# Shaping a nanobody against a bacterial SH3 domain-containing protein

An arginine on a strand of the target lay in the middle of the site, offering a binder both a charged side chain and exposed backbone for hydrogen bonding. The target was an SH3 domain-containing protein from unclassified Anaerolineae, possibly just one domain of it, and the binder was a nanobody. All structures and effects described here came from computational predictions assessed at the interface, and none was measured.

Target sequence: MSRTSSTPQVEITPTSTMGPELPPSPTPPELPEQDFDHGQLVTVFGTGGDGLRLRNAPDLDAAIGFLGLENEVFRVIDGPIDSDGYIWWYLVNPYEGSKSGWAVANYLRSADAP

Starting nanobody: EVQLVESGGGLVQPGGSLRLSCAASGFTFSSYDMAWFRQAPGKEREFVAESKASGKTNYGASVVGRFTMSRDDSKNTVYLQMNSLRAEDTAVYYCAAVSPRRKVLGFEYWGQGTLVTVSS

The two are predicted to dock like this:
């Protein structure tokens, strides 16, 4: 599938797709999108294909509840929470409630956006 | 080149146990966070356990108390001891690895998976 550009040899470009162009992970977030409303839909965005961890609590040490994929759609249920240098929102997949968790705003955008 | 190779899957009866292994190569094993995920047919990939390079271990709610993850840095290997297995534990189990620098995105490297079938 998608991958890595030039994927036949996994060693060819070890840094080309997996490392670069990721939004800043460890820096305090700058929110590219405004605050979300409870009940609105958002998509996972900007992860470079690796997806976004949804955690059982709004902190970096919490267990992973679900791994959301790029472009996957979620409904905002709770938040925002300011924790560990990030703004967190509680997300639930609108069709499968067990696919849920707290995610950082940096990699979310409104699903109604253009 | 990075490789993660899972082994130890198989067919087991409910209530039984299995131990999975994941041998890693191509990166500094002791500095990476390691995890197990699983994916049952027709379902999304589910977090099972993680062993952070710091030594902290976390478990998914569906397996806590039944599964134990451990790591052996001398063999570049992580293990998943699965006890009290249930039919809903049937899945392909994947080993995954990520630099601890990447705290919010998904995992960088994935193995090919090993099938666990729990059937009475």
């Amino acid at each position: 599938m998608s991958r890595t550009s030039s994927t036949p040899q996994v060693e060819i470009t070890p840094t080309s797709t997996m490392g670069p162009e990721l939004p800043p992970s460890p820096t305090p977030p700058e929110l590219p999108e405004q605050d979300f409303d409870h009940g609105q839909l958002v998509t996972v965005f900007g992860t470079g294909g690796d997806g976004l961890r949804l955690r059982n609590a709004p902190d970096l040490d919490a267990a992973i509840g679900f791994l959301g994929l790029e472009n996957e759609v979620f409904r905002v249920i709770d938040g925002p929470i300011d924790s560990d240098g990030y703004i967190w929102w509680y997300l639930v997949n609108p069709y499968e409630g067990s696919k849920s968790g707290w995610a950082v705003a940096n990699y979310l955008r409104s699903a109604d956006a253009p | 080149e990075v490789q993660l190779v899972e082994s130890g899957g198989g067919l087991v009866q409910p209530g039984g146990s299995l131990r999975l292994s994941c041998a890693a190569s191509g990166f500094t094993f002791s500095s990476y966070d390691m995890a197990w995920f699983r994916q049952a047919p027709g379902k999304e990939r589910e977090f099972v356990a993680e062993s952070k390079a710091s030594g902290k271990t976390n478990y998914g709610a569906s397996v806590v108390g039944r599964f134990t993850m451990s790591r052996d840095d001398s063999k570049n290997t992580v293990y998943l001891q699965m006890n009290s297995l249930r039919a809903e534990d049937t899945a392909v189990y994947y080993c995954a690895a990520v630099s601890p620098r990447r705290k919010v995105l998904g995992f960088e490297y994935w193995g090919q998976g090993t099938l666990v079938t729990v059937s009475s």

Residues are numbered sequentially along each chain, without an antibody scheme. At the start, the binder's CDR3 ran along that arginine, Arg53, while CDR2 faced the target's Arg55 and Asp61. Framework residues touched the target's Ile64, Phe66, Leu67 and Lys99. Every edit was to the binder, and each mutant was compared with the parent sequence, the best design up to that point.

## 1. Leu105 to Phe

Leu105 in CDR3 lay against the target's Thr47 and Tyr107, with its backbone hydrogen-bonded to Arg53. The Phe mutant was expected to be a much weaker binder. The ring kept those contacts, while others nearby were both gained and lost. Its bulk may have fitted poorly, though the contacts gave no clear explanation.

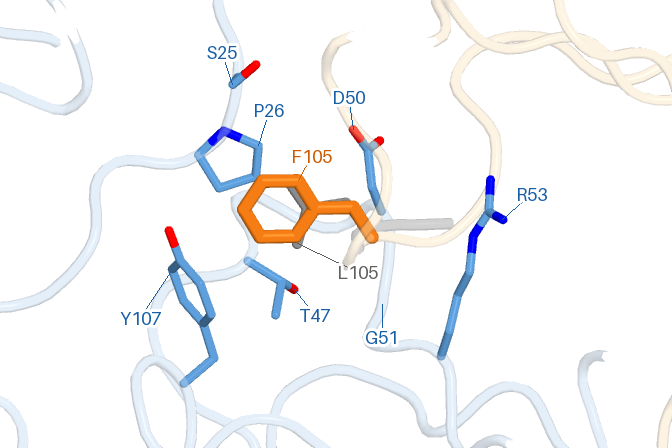
Leu105 to Phe near the target's Thr47 and Tyr107, with the old side chain gray, the new one orange and target residues blue. Each close-up shows one of several predicted models, with close polar atoms joined by dashes; the text follows the consensus of the predictions, so the two can differ.

## 2. Lys52 to Tyr and Arg101 to His

Lys52 in CDR2 held a positive charge close to the target's Arg55, while Arg101 in CDR3 had no lasting contact. Together the edits were predicted to stabilize the complex, and this mutant became the parent sequence.

In a shifted pose, Tyr52 hydrogen-bonded to Arg55 and the backbone of the target's Leu60, and rested on Asp61. The binder's Glu50 and Phe107 engaged Arg53, although its Trp110 left the target's Leu67. Replacing repulsion with hydrogen bonds probably helped, but His101, which also lacked a lasting contact, was not tested separately.

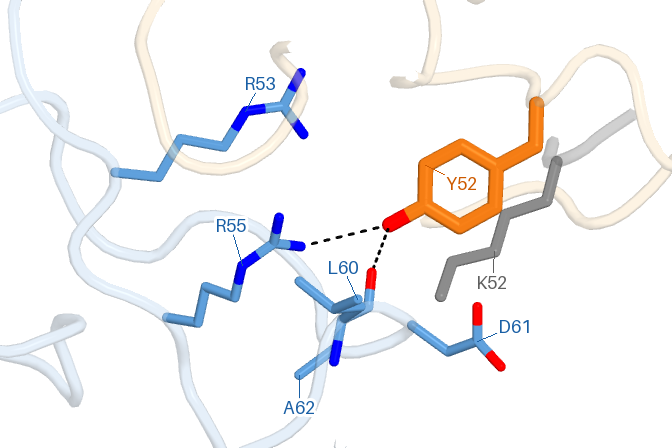
Lys52 to Tyr beside the target's Arg55, Leu60 and Asp61.

## 3. Leu105 to Tyr and Phe107 to Gln

In CDR3, Leu105 touched the target's Thr47 and Tyr107, and Phe107 covered its Arg53 and Ile64. This pair was predicted to destabilize the complex severely, and no reliable pose emerged. Crowding at 105 or lost hydrophobic packing at 107 could have been responsible.

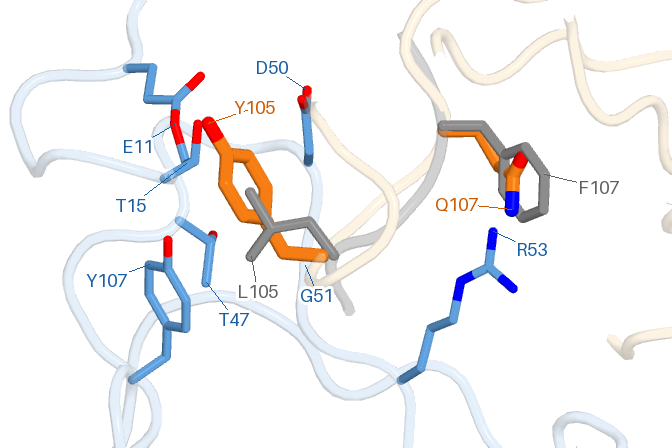
Leu105 to Tyr and Phe107 to Gln, laid onto the earlier pose, with the target's Thr47, Arg53 and Tyr107.

## 4. Val104 to Ser

The binder's Val104 nestled against the target's Tyr86, Val104 and Tyr107, and paired backbone to backbone with Arg53. Serine was expected to make a weaker binder. It kept the backbone bond but lost both tyrosines, suggesting that a small polar group left this hydrophobic patch underfilled.

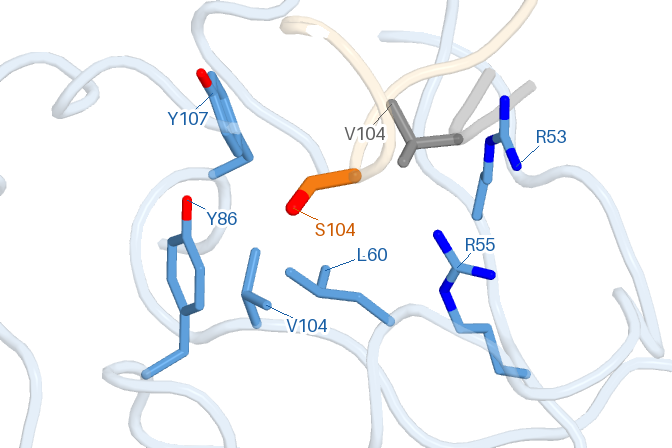
Val104 to Ser facing the target's Tyr86, Val104 and Tyr107.

## 5. Arg102 to Ser and Val104 to Asn

Arg102 in CDR3 formed a salt bridge with the target's Asp50, and Val104 occupied the hydrophobic patch. The prediction was a less stable complex. The pose moved, Ser102 found no steady partner, and Asn104 hydrogen-bonded to the target's Tyr86 but lost Tyr107. The new bond apparently did not repay the losses, which could not be divided between the edits.

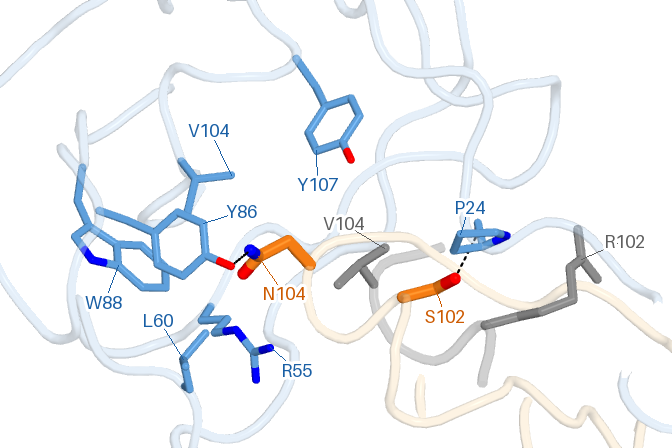
Val104 to Asn, made with Arg102 to Ser, near the target's Tyr86, Val104 and Tyr107.

## 6. Tyr52 to Ala and Lys103 to Gly

Tyr52 engaged the target's Arg55, Leu60 and Asp61. Lys103 in CDR3 leaned on Leu60 and bonded through its backbone to Arg53 and Arg55. A far weaker binder was expected from this mutant. In the altered pose, Ala52 lost the tyrosine's contacts and Gly103 kept only the Arg55 bond. Trimming both side chains likely removed the support around Leu60.

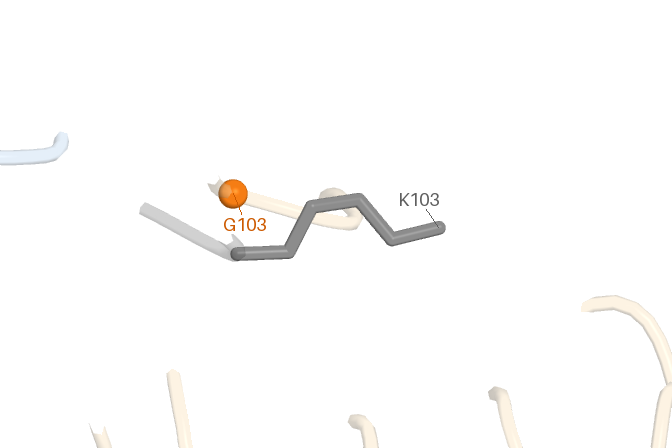
Lys103 to Gly, with the old binder laid onto the new pose and no target residue close enough to draw.

## 7. Tyr52 to Phe and His101 to Leu

Tyr52 hydrogen-bonded to the target's Arg55 and Leu60, whereas His101 had no regular partner. These edits were predicted to destabilize the complex. The pose shifted, and Phe52 still touched Asp61 but made neither bond. Leu101 remained unengaged, so the missing hydroxyl was the likelier cause, though it was not isolated.

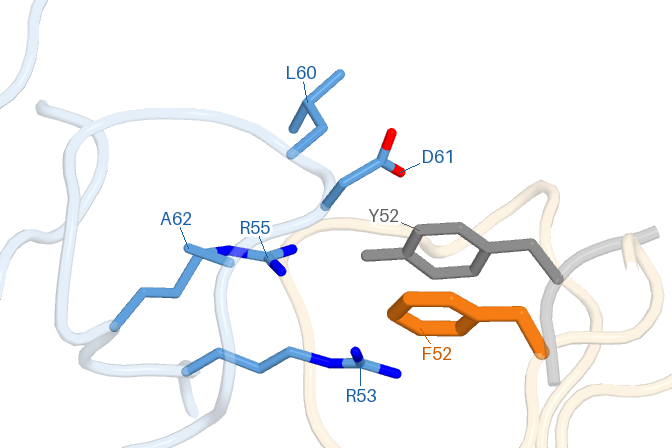
Tyr52 to Phe near the target's Arg55, Leu60 and Asp61.

## 8. Glu108 to Lys

Glu108 in CDR3 only grazed the target's Asp50. Reversing its charge left predicted stability about the same, and the edit was not kept. Lys108 was equally peripheral, probably too loosely engaged for its charge to matter.

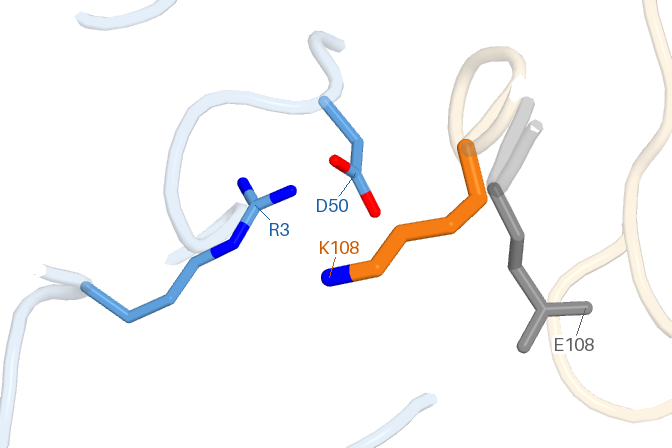
Glu108 to Lys with the target's Arg3 and Asp50.

## 9. Lys56 to Asn and Phe107 to Ile

Lys56 in CDR2 rested on the target's Asp61, and Phe107 on its Arg53 and Ile64. The mutant was expected to be a markedly weaker binder, and its position on the target was uncertain. Isoleucine may have been a poor substitute for a flat ring against arginine, but losing the lysine near an acid could also have mattered.

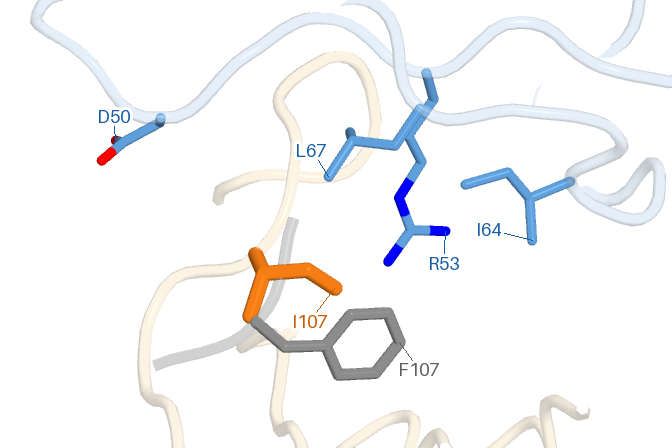
Phe107 to Ile near the target's Arg53, Ile64 and Leu67.

## 10. Asn58 to Asp

Asn58 in CDR2 hydrogen-bonded to the backbone of the target's Asp61 and touched Ala63. Aspartate was predicted to destabilize the complex. It kept only the Ala63 contact, and as the pose moved, the binder's Tyr52 lost its partners. A negative charge near Asp61 plausibly displaced CDR2.

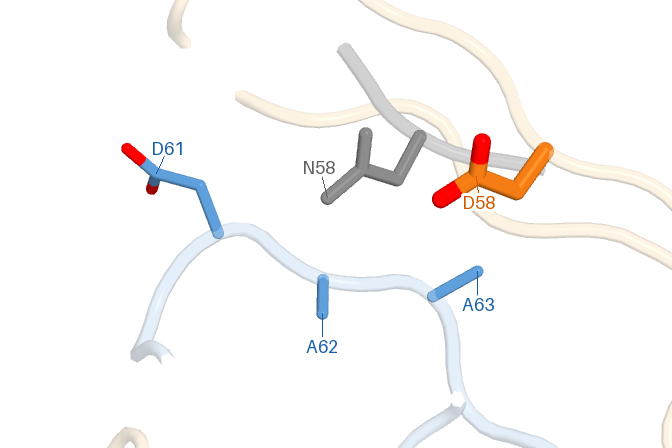
Asn58 to Asp beside the target's Asp61, Ala62 and Ala63.

## 11. Asn58 to Pro and Tyr109 to Gln

Asn58 contacted the target's Asp61 and Ala63, while Tyr109 in CDR3 had no persistent contact. Expected binding hardly changed, and the parent sequence stayed. Pro58 retained Ala63 without the hydrogen bond, Gln109 remained free, and the binder's Lys56 gained a salt bridge with Asp61. The bond thus seemed dispensable, pointing to charge as aspartate's problem.

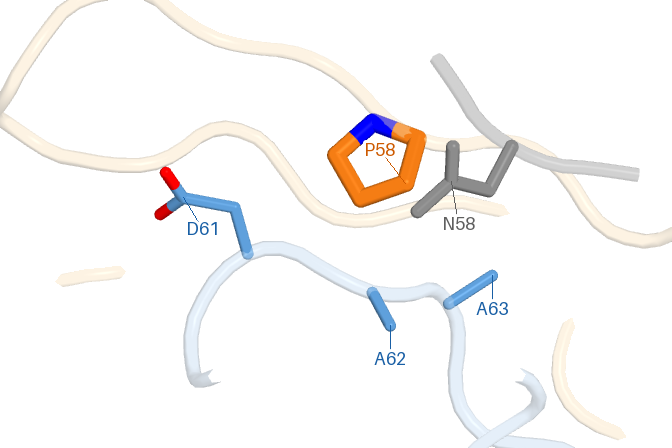
Asn58 to Pro against the target's Asp61, Ala62 and Ala63.

## 12. Val98 to Ala

Val98 in CDR3 just brushed the target's Arg53. Alanine was predicted neither to stabilize nor to destabilize the complex appreciably, and was not retained. It made the same marginal contact, so the larger side chain probably contributed little.

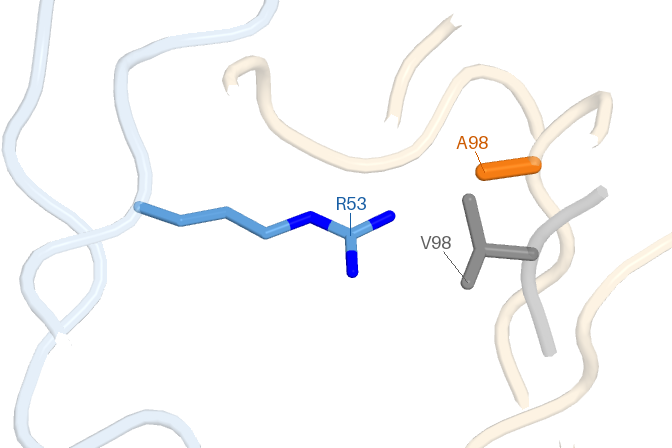
Val98 to Ala near the target's Arg53.

## 13. Val104 to Met and Glu108 to Asp

Val104 sat in the target's hydrophobic patch, and Glu108 at the fringe of its Asp50. The result was expected to be a weaker binder. Met104 preserved valine's contacts, while Asp108 brought a like charge close to Asp50. That repulsion, or methionine's greater length and flexibility, might explain the loss.

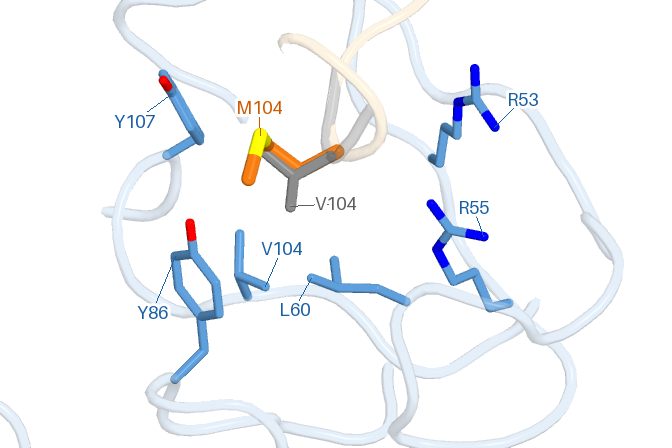
Val104 to Met among the target's Tyr86, Val104 and Tyr107.

## 14. Val104 to Ile and Phe107 to Tyr

Val104 touched the target's Tyr86, Val104 and Tyr107, and Phe107 its Arg53 and Ile64. These conservative edits were predicted to destabilize the complex greatly, leaving no dependable pose. One or both positions may have lacked room for even a small addition.

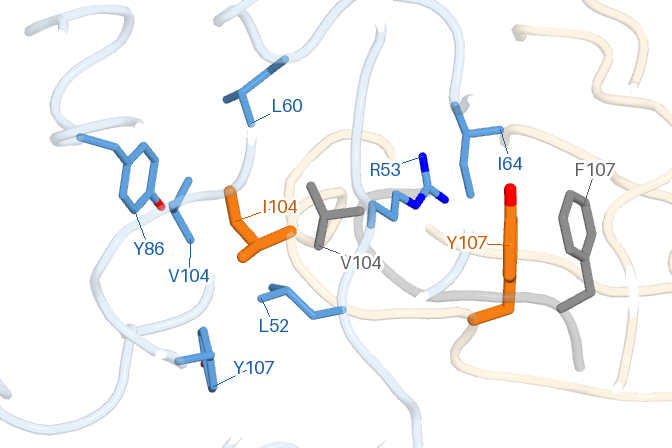
Val104 to Ile and Phe107 to Tyr around the target's Arg53, Ile64, Tyr86 and Tyr107.

## 15. Glu50 to Gln

Glu50 in CDR2 formed a salt bridge with the target's Arg53. With glutamine, a much weaker binder was expected, and the modelling settled on no trustworthy arrangement. Since this lone edit removed charge while preserving size, the negative charge was probably what Arg53 needed.

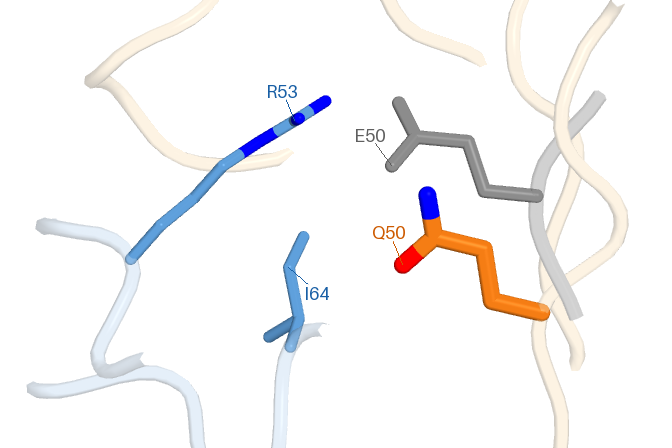
Glu50 to Gln near the target's Arg53 and Ile64.

## 16. Pro100 to Val

Pro100 in CDR3 had no sustained contact with the target. Valine was predicted to stabilize the complex and entered the parent sequence. It made no steady contact either. The binder's Trp110 regained the target's Leu67, but that had also happened in mutants 4, 8 and 12 without benefit. Removing proline's constraint may have let the loop settle better.

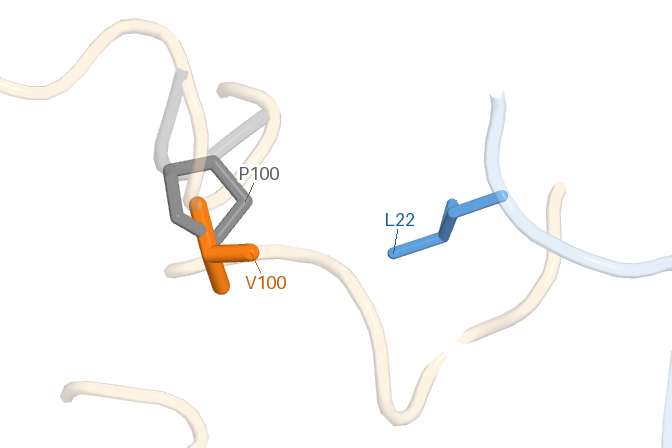
Pro100 to Val near the target's Leu22, with the old binder laid onto the new pose.

## 17. Tyr52 to Arg and Arg102 to His

Tyr52 bonded to the target's Arg55 and Leu60, and Arg102 paired with its Asp50. The predicted complex was far less stable. In a shifted pose, Arg52 gained a salt bridge with Asp61 but put positive charge back beside Arg55. His102 traded Asp50 for a backbone bond to Arg53, and the binder's Glu50 lost its salt bridge. That loss and the repulsion probably outweighed the gains.

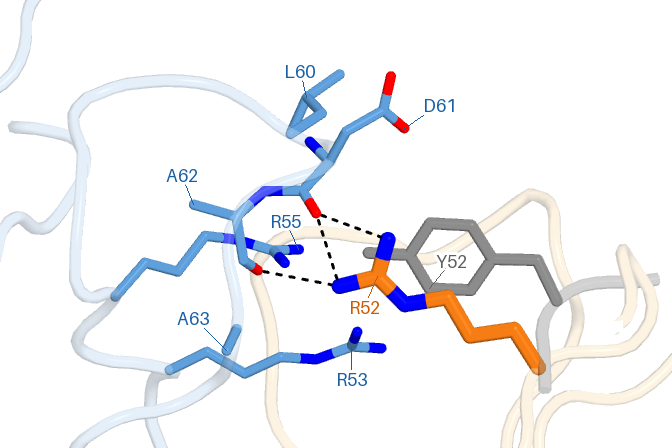
Tyr52 to Arg beside the target's Arg55, Asp61 and Ala62.

## 18. Arg102 to Lys

Arg102 was salt-bridged to the target's Asp50. The lysine mutant was expected to bind about as well, and the parent sequence stood. Lys102 made the same bridge, suggesting that either positive group served.

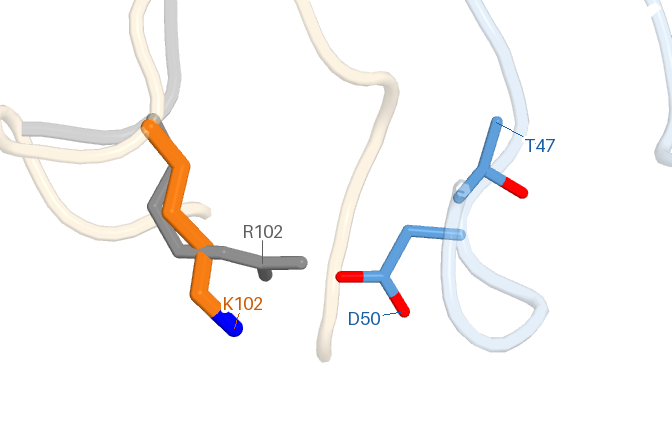
Arg102 to Lys near the target's Thr47 and Asp50.

## 19. Arg102 to Asn and Glu108 to Lys

Arg102 paired with the target's Asp50, which Glu108 scarcely reached. This mutant was expected to be a stronger binder, and both edits were carried forward.

The pose shifted and the salt bridge disappeared, as did Tyr52's packing on the target's Asp61. Asn102 bonded through its backbone to Arg53, the binder's Gly106 gained a backbone bond with Asp50, and Lys108 stayed peripheral. Better backbone pairing may have outweighed the lost bridge. Lys108 alone had been neutral in an earlier parent sequence, but Asn102 was never tested alone, so the gain belonged to the pair.

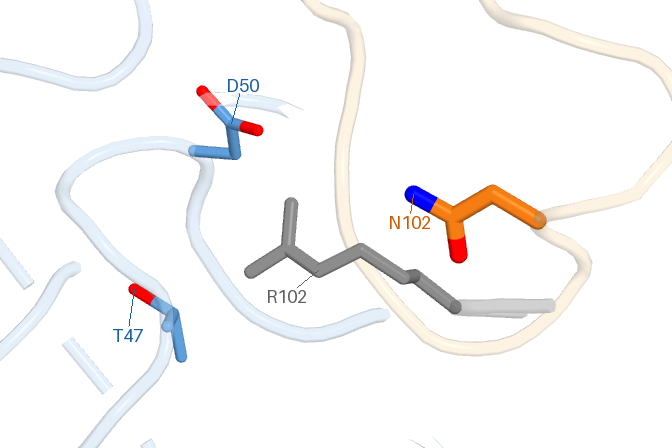
Arg102 to Asn near the target's Thr47 and Asp50.

## The final design and what the target wanted

Mutant 19 was the best overall, carrying Tyr52, Val100, His101, Asn102 and Lys108. It was expected to be a far stronger binder than the starting nanobody, and its interface was modelled with confidence.

Final nanobody: EVQLVESGGGLVQPGGSLRLSCAASGFTFSSYDMAWFRQAPGKEREFVAESYASGKTNYGASVVGRFTMSRDDSKNTVYLQMNSLRAEDTAVYYCAAVSVHNKVLGFKYWGQGTLVTVSS

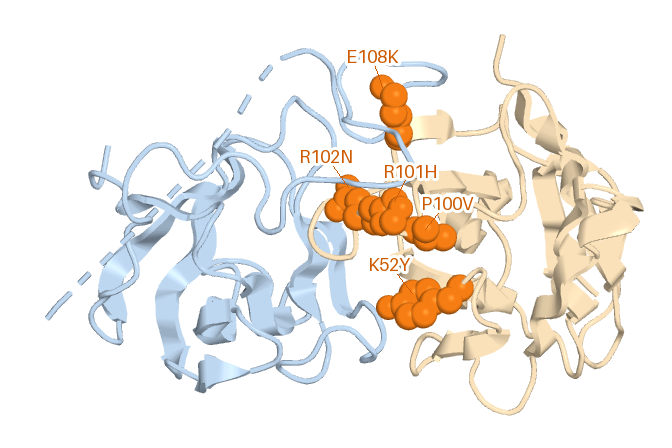
The final complex, with the target pale blue, the binder pale orange and side chains that differ from the start as orange spheres.

The predictions favored a CDR3 whose backbone, from 102 to 106, hydrogen-bonded to the target's Asp50, Gly51, Arg53 and Arg55. Compact aliphatic side chains suited its middle, with Val104 against the target's Tyr86 and Val104, and Leu105 against its Thr47 and Tyr107. The target's Arg53 was best served by the binder's acidic Glu50 and aromatic Phe107, though the latter was only changed alongside other edits. Near the target's Arg55, a neutral, hydrogen-bonding Tyr52 was preferred. Valine was favored over proline at 100, while 102 needed no positive charge, at least alongside Lys108.

The predictions argued against neutralizing the binder's Glu50, or placing a ring at 105, a polar residue at 104, an acid at 58 or a positive charge at 52.